A binder for this site on the NadR/Ttd14 AAA domain-containing protein from Flammeovirga has to cover oily and aromatic side chains that lie among charged ones. Burying the first kind generally pays, while burying the second without a partner costs energy. Here a nanobody takes on that problem through successive variants, each compared with the parent, the best design up to that point. All structures and binding effects are computed predictions, and they may be mistaken.

Target sequence: MHNSQVKKILITGPESTGKSTVTQQLAEWYDTLWVNEYARDYLDQLQRPYNYKDLALIAQKQFQIQKINADLANDYLFCDTGLEVIKVWSEFKYQTCDPWIKDHLSLQAFDLVFLMDIDLPWEYDEYRETPSKEIRELLFNTYKKELTDIYGGYHIINGTLDERLKKIKEIINQA

Starting nanobody: QVQLQESGGGLVQPGGSLRLSCAASGTIFGFDEMGWYRQAPGKERELVASILFERLTDYAESVEGRFTISRDNVKNTLYLQMNSLKPEDTAMYYCRDENSRSWGQGTQVTVSS

The predicted pose of the binder on its target:
């Protein structure tokens, strides 16, 4: 049991909120490892539509990668999403969630949890189109409830990329 | 990567109907959210309808009650049923996979009197 010398930092929230960019840049700043959202790798290689059982497989691998990278990280491990995203995904699509996923939520042991806000102007793309505000707000509110229930709390992070990075670094330094 | 191809556009009289299709190649990502957008000449592209996991939908006020977004995950195809079309609906229509931010090439809808 290696453990608690490495602080695990969760960056989570709805899609299109810059989670991956923020996670990678934080890992670069602190000269350490990060964990990407494994679902993308899994689904890119899947040659069929995914089903309910795939979510548990994704979750199991995501959890394993978190553990491996925590053993190798320097001071901090930055995670682009955790099992909470897979739980929300499972409950929205299938109206149920595999018990393994629910049983392992607290075992991730995140020290700090950051929820990326859906505010503008965070998303820069060529056409500047924003996905449905109603769906974004529903997901954001779902995450607020889930992060409270699972992790006991969270910090909401808004603003531009630079502002988000600064706010996160300030909170990390105060912890 | 998701590849998207729209079809089903055309010329229609006011009050008419069209059904747009968007064929997607590749597997579904994270939250499986997709949308239909449109862009009229000289205007910015705007969201028309969104769907999350075949269940949660959202519509622009200008099309609510007239348009219906739906999805067939077996065929990996997104649909937009457009009824009671108005000249103001004239635009290039695009589908988008919100997770990958991939766009189709668009299909033209023209509503003329």

Residues are numbered sequentially along each chain, with no antibody numbering scheme.

The first variant pairs G30L in CDR1 with S50D in CDR2, and is predicted to be neutral. The binder's position 30 loses its backbone hydrogen bond to the target's Trp89, while Asp50 gains a salt bridge to Arg128 and a hydrogen bond to Ser132. The pose shifts, and gains and losses may simply cancel. The parent stays.

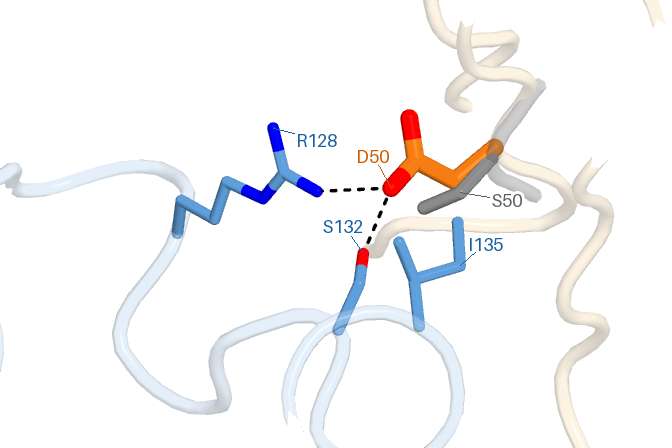
S50D beside target Arg128, Ser132 and Ile135, with the old side chain gray, the new one orange and target residues blue. The close-ups each come from a single predicted structure, whose polar contacts are dashed; some don't hold up in repeat predictions, and the text doesn't count them.

With L52G and F53V in CDR2, the modelled interaction gets much weaker. In the parent, Leu52 rests on the target's Ile135 and Leu139, and Phe53 on Trp89, Phe92 and Lys93. The variant has no reliable pose, plausibly because shrinking both residues removes too much hydrophobic contact.

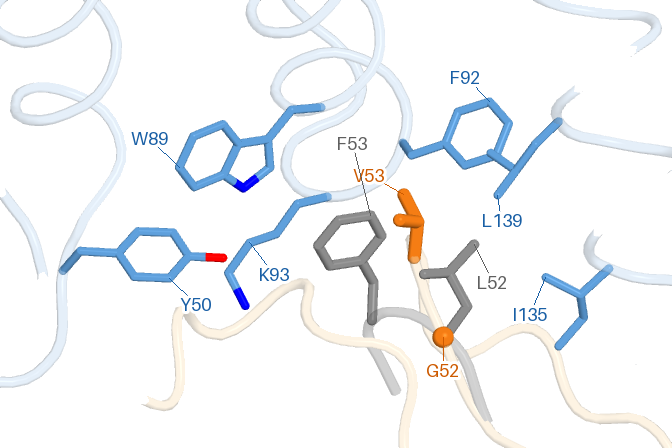
L52G and F53V laid onto the parent's pose, near target Trp89, Phe92, Lys93, Ile135 and Leu139.

I28F and G30S, both in CDR1, underperform badly in silico. The parent's Ile28 lies against the target's Tyr50, and Gly30 hydrogen-bonds to Trp89. Larger side chains might crowd this loop, but the variant cannot be placed with confidence.

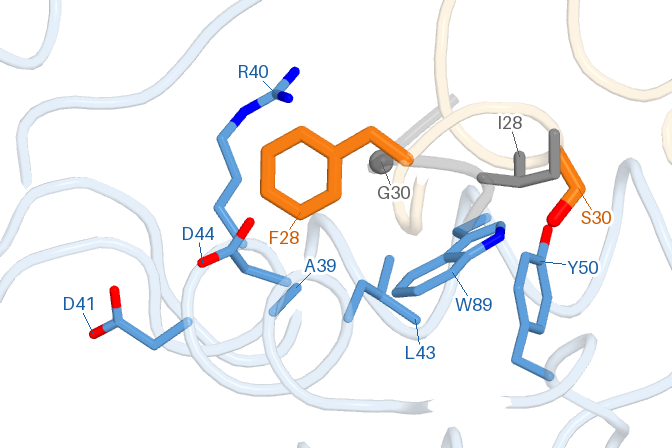
I28F and G30S near target Leu43, Tyr50 and Trp89.

D32V with L56I is predicted to be deleterious. Valine cannot keep the salt bridge from the binder's Asp32 to the target's Lys93, whereas isoleucine preserves the oily character of Leu56, which touches Phe92. The lost charge is the likelier cause, though no dependable pose emerges.

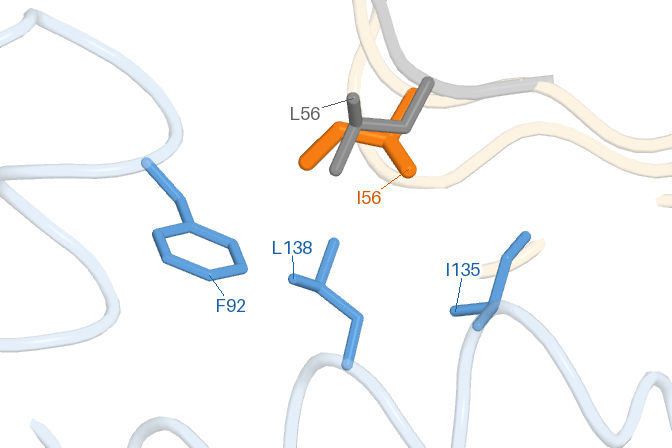
L56I beside target Phe92, Ile135 and Leu138.

Combining E54Q in CDR2 with E98K in CDR3 weakens the modelled interaction sharply. The binder's Glu54 had paired with Lys93, and Glu98 lay against the target's Pro131. The variant's placement is uncertain, but removing two acids and adding a base could suit this lysine- and arginine-bearing site poorly.

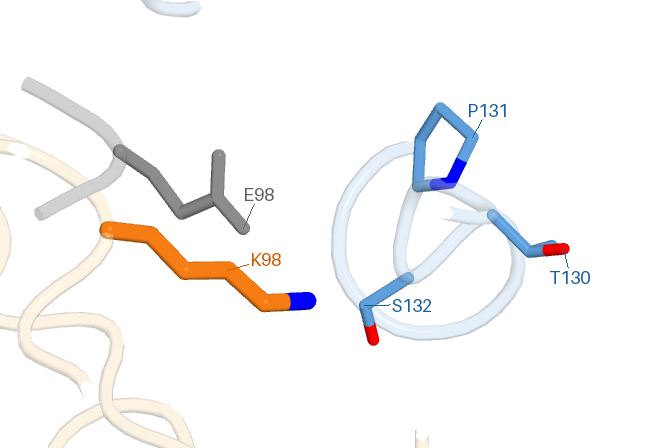
E98K near target Thr130, Pro131 and Ser132.

F53Y and N99E leave the modelled interaction about the same. Tyr53 keeps the ring contacts with the target's Trp89, Phe92 and Lys93. In CDR3, Glu99 turns a hydrogen bond with Arg40 into a salt bridge, but also approaches the target's Glu15, which may offset the gain. The pose shifts, and neither change is kept.

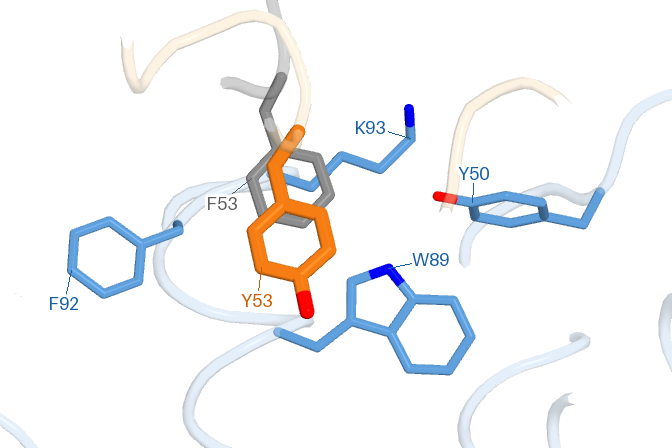
F53Y among target Tyr50, Trp89, Phe92 and Lys93.

The I28G and F53G variant is predicted to be strongly deleterious. Glycines remove the side chains that met the target's Tyr50 and its Trp89 and Phe92 patch, and also make both loops more flexible. Either effect could explain why no convincing pose is found.

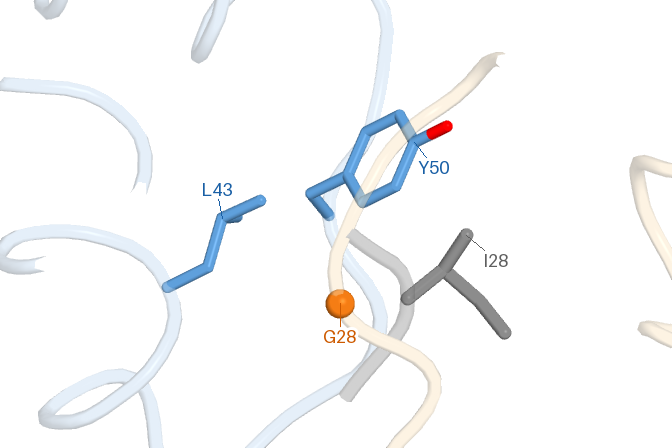
I28G near target Leu43 and Tyr50.

L56I, now with S100T in CDR3, outperforms the starting design in silico and gives a new parent. Ile56 keeps the contact with the target's Phe92 and also reaches Leu138, while position 100 makes no lasting contact before or after. Better hydrophobic fit is a reasonable guess, though the changes are not separated. The result also points to D32V as the earlier liability.

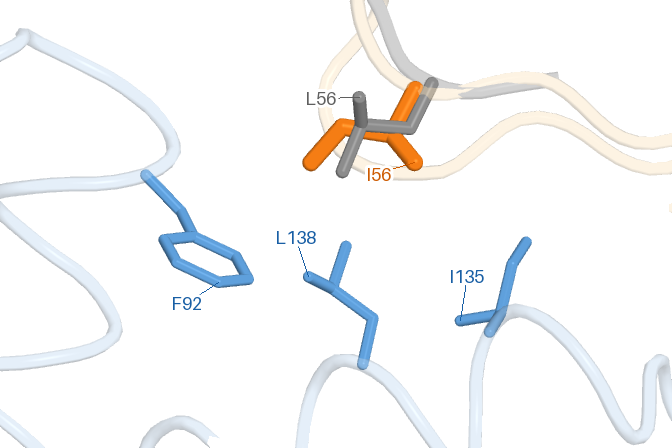
L56I with target Phe92, Ile135 and Leu138.

With T27Y and E33I in CDR1 and R96Y in CDR3, the modelled interaction gets stronger, and all three carry forward. Ile33 stays on the target's Ile135 but gives up the salt bridge to Arg136. Position 27 loses its contact with Leu43, and position 96 its hydrogen bond to the Glu129 backbone. The binder's Glu98 gains a backbone hydrogen bond to Ser16. These mostly lost contacts do not explain the gain, although an oily residue may suit Ile135 better than an acid does.

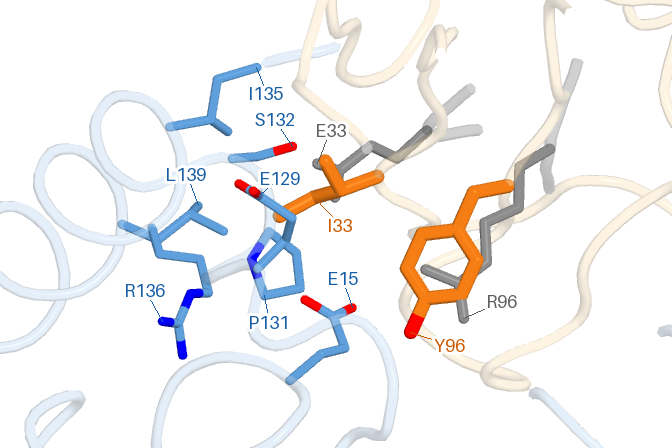
E33I and R96Y near target Glu129, Ile135 and Arg136.

D58E in CDR2 and Y96L are together predicted to be beneficial, and this variant becomes the parent. Asp58 only leaned on the target's Glu134 and Ile135. One carbon longer, Glu58 hydrogen-bonds to the backbone of Lys133, Glu134 and Ile135. Helix starts expose backbone NH groups that welcome a carboxylate, which may outweigh repulsion from Glu134. Leu96 just grazes Trp122, and its share is unknown.

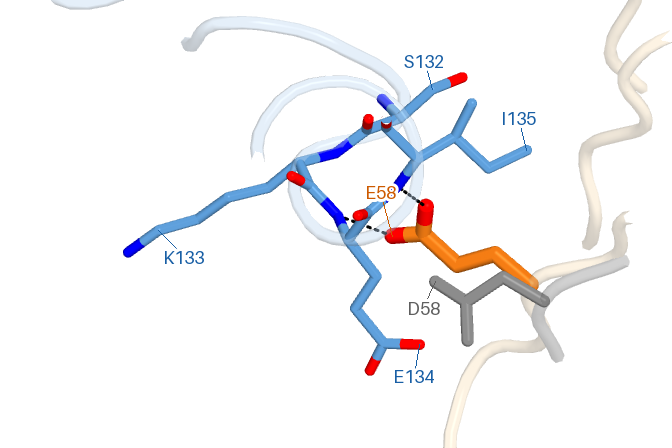
D58E beside target Ser132, Lys133, Glu134 and Ile135.

F31V, I51L and L52W underperform the parent by a wide margin in silico. The binder's Phe31, in CDR1, had nestled among Val85, Val88, Trp89 and Leu139, and Leu52 against Phe92, Ile135 and Leu139. Ile51 hardly meets the target. Valine could leave a cavity and tryptophan could overfill its space, but there is no trustworthy pose to check.

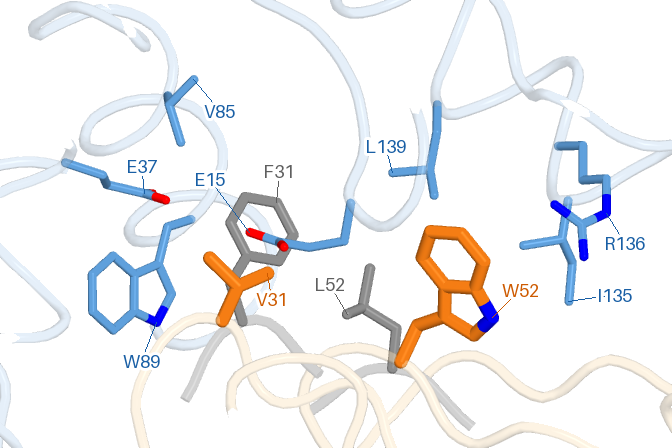
F31V and L52W near target Val85, Trp89, Ile135 and Leu139.

The modelled interaction gets weaker with F53G and I56V. Val56 still touches the target's Phe92 and reaches Leu138, whereas Gly53 abandons Trp89, Phe92 and Lys93. The missing ring is the more probable cause.

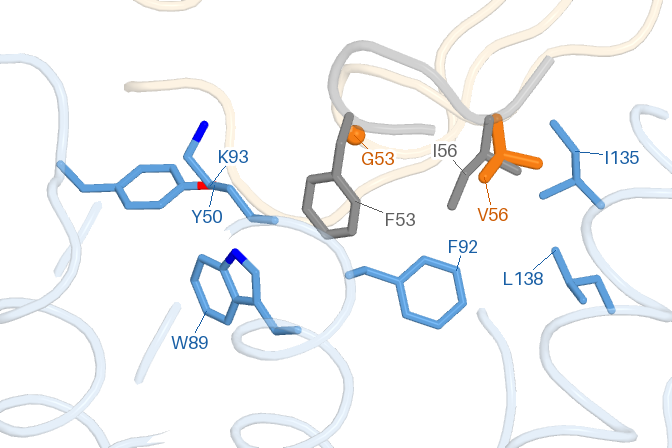
F53G and I56V near target Trp89, Phe92, Lys93 and Leu138.

G30Y plus F53Y is predicted to be deleterious. Tyr53 again retains the phenylalanine's contacts, and Tyr30 settles on the target's Tyr50. However, the binder's Phe31 loses Val85 and Val88, and Ile28 loses Leu46. Bulk at position 30 may displace CDR1 here, although leucine was tolerated in an earlier, shifted pose.

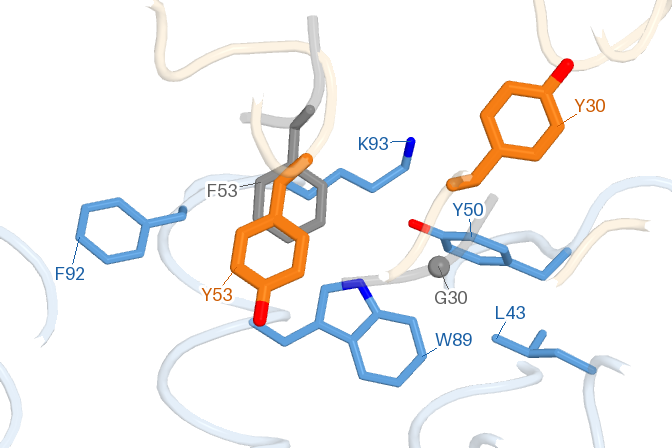
G30Y and F53Y near target Tyr50, Trp89, Phe92 and Lys93.

F31L and I51T make the modelled interaction far weaker. Leu31 loses the target's Val85 but adds Phe92 and Tyr143, and the salt bridge from the binder's Glu54 to Lys93 disappears. Thr51 remains marginal to the interface, so any harm from it might come through the nanobody's own packing.

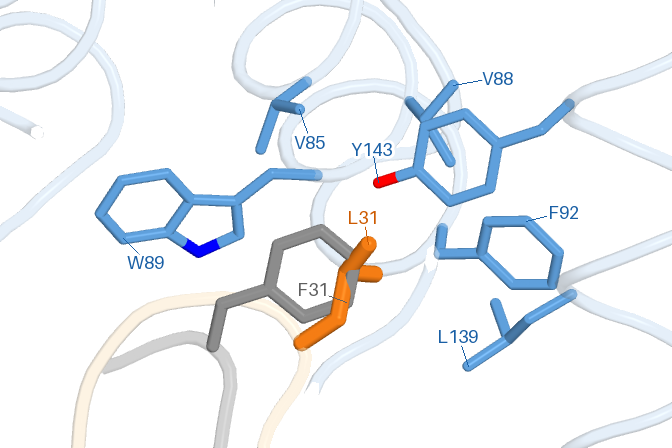
F31L among target Val85, Val88, Trp89, Phe92, Leu139 and Tyr143.

I33L with S50A is predicted to be highly deleterious. Leu33 still meets the target's Ile135, but Ala50 cannot make the hydrogen bond that Ser50 forms with Ser132 in this parent. That lost hydroxyl or the altered branching at position 33 may matter, though the drop is large for such modest differences.

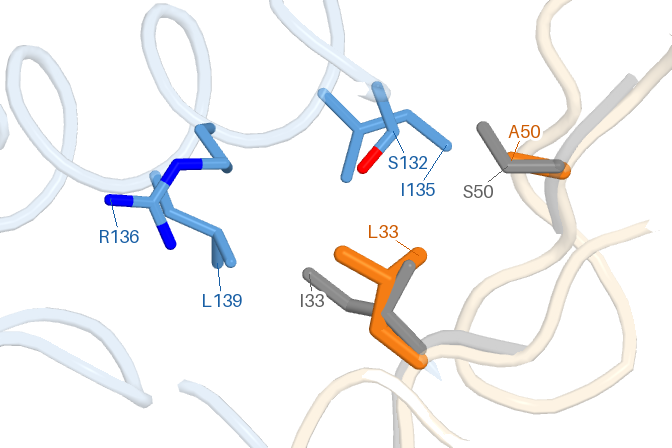
I33L and S50A near target Ser132, Ile135 and Arg136.

A variant carrying E54I and L96F underperforms heavily in silico. Ile54 forfeits the salt bridge to the target's Lys93, and Phe96 loses even the light touch on Trp122. Both replacements of Glu54 accompany large losses, suggesting that its charge matters, though neither is tested alone.

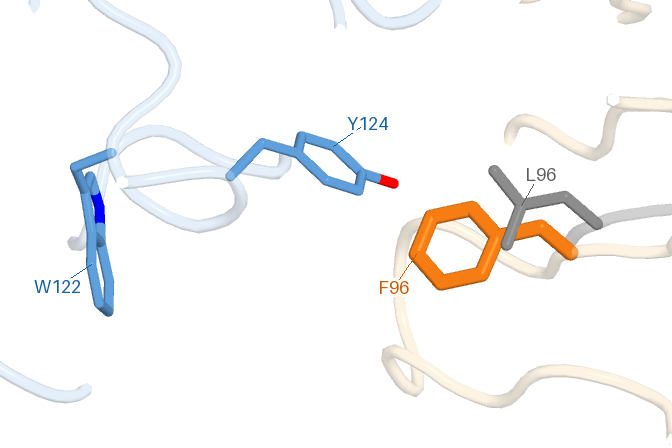
L96F near target Trp122 and Tyr124.

With F31L and R101N, the modelled interaction weakens. In CDR3, Asn101 gains contact with the target's Trp122 and a hydrogen bond to Tyr124, where arginine only brushed Ser16. Leu31, however, keeps only Trp89 of its former partners. Leucine seems a poor substitute for the ring, and the parent stands.

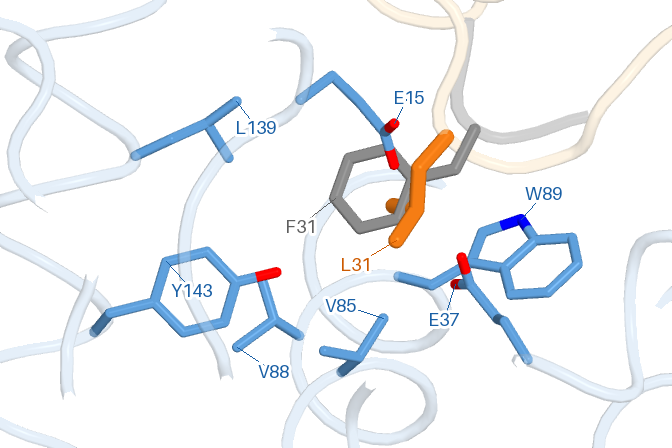
F31L near target Val85, Val88, Trp89 and Leu139.

The best design overall is that parent, carrying T27Y, E33I, L56I, D58E, R96L and S100T. It far outperforms the start in silico, and its interface is modelled with confidence.

Final nanobody: QVQLQESGGGLVQPGGSLRLSCAASGYIFGFDIMGWYRQAPGKERELVASILFERITEYAESVEGRFTISRDNVKNTLYLQMNSLKPEDTAMYYCLDENTRSWGQGTQVTVSS

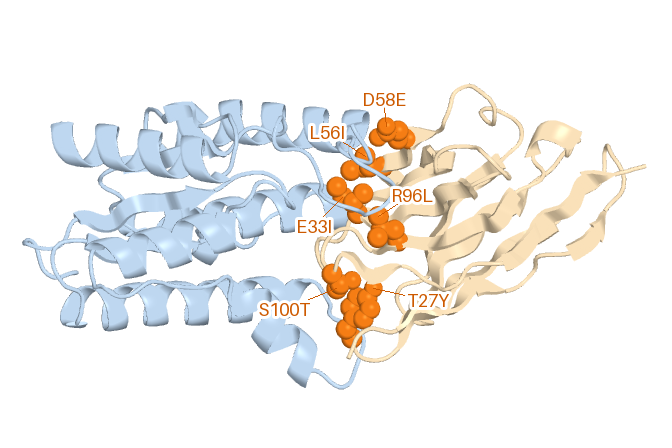
The whole final complex, with the target pale blue, the binder pale orange and side chains that differ from the start as orange spheres.

The predictions favor a hydrophobic center built from CDR1 and CDR2, although changes always come in groups, so each preference is an inference. The binder's position 31 wants phenylalanine against the target's Val85, Val88, Trp89 and Leu139, and position 53 wants an aromatic ring over Trp89, Phe92 and Lys93. Medium-sized aliphatic residues surround them: Ile28 on the target's Leu46, Ile33 on Ile135, Leu52 on Phe92, Ile135 and Leu139, and Ile56 on Phe92.

Around that center, the models favor well-placed acids. The binder's Glu54 pairs with Lys93, Asp32 with Arg40 in the final pose, and Glu98 with Arg136, while Glu58 meets the backbone of the target's Lys133 to Ile135. A small hydrogen-bonding residue at binder position 50 suits Ser132. The predictions argue against shrinking the rings at 31 and 53, making large size changes at 28 or 52, adding aromatic bulk at 30, and removing the acids at 32, 54 and 98.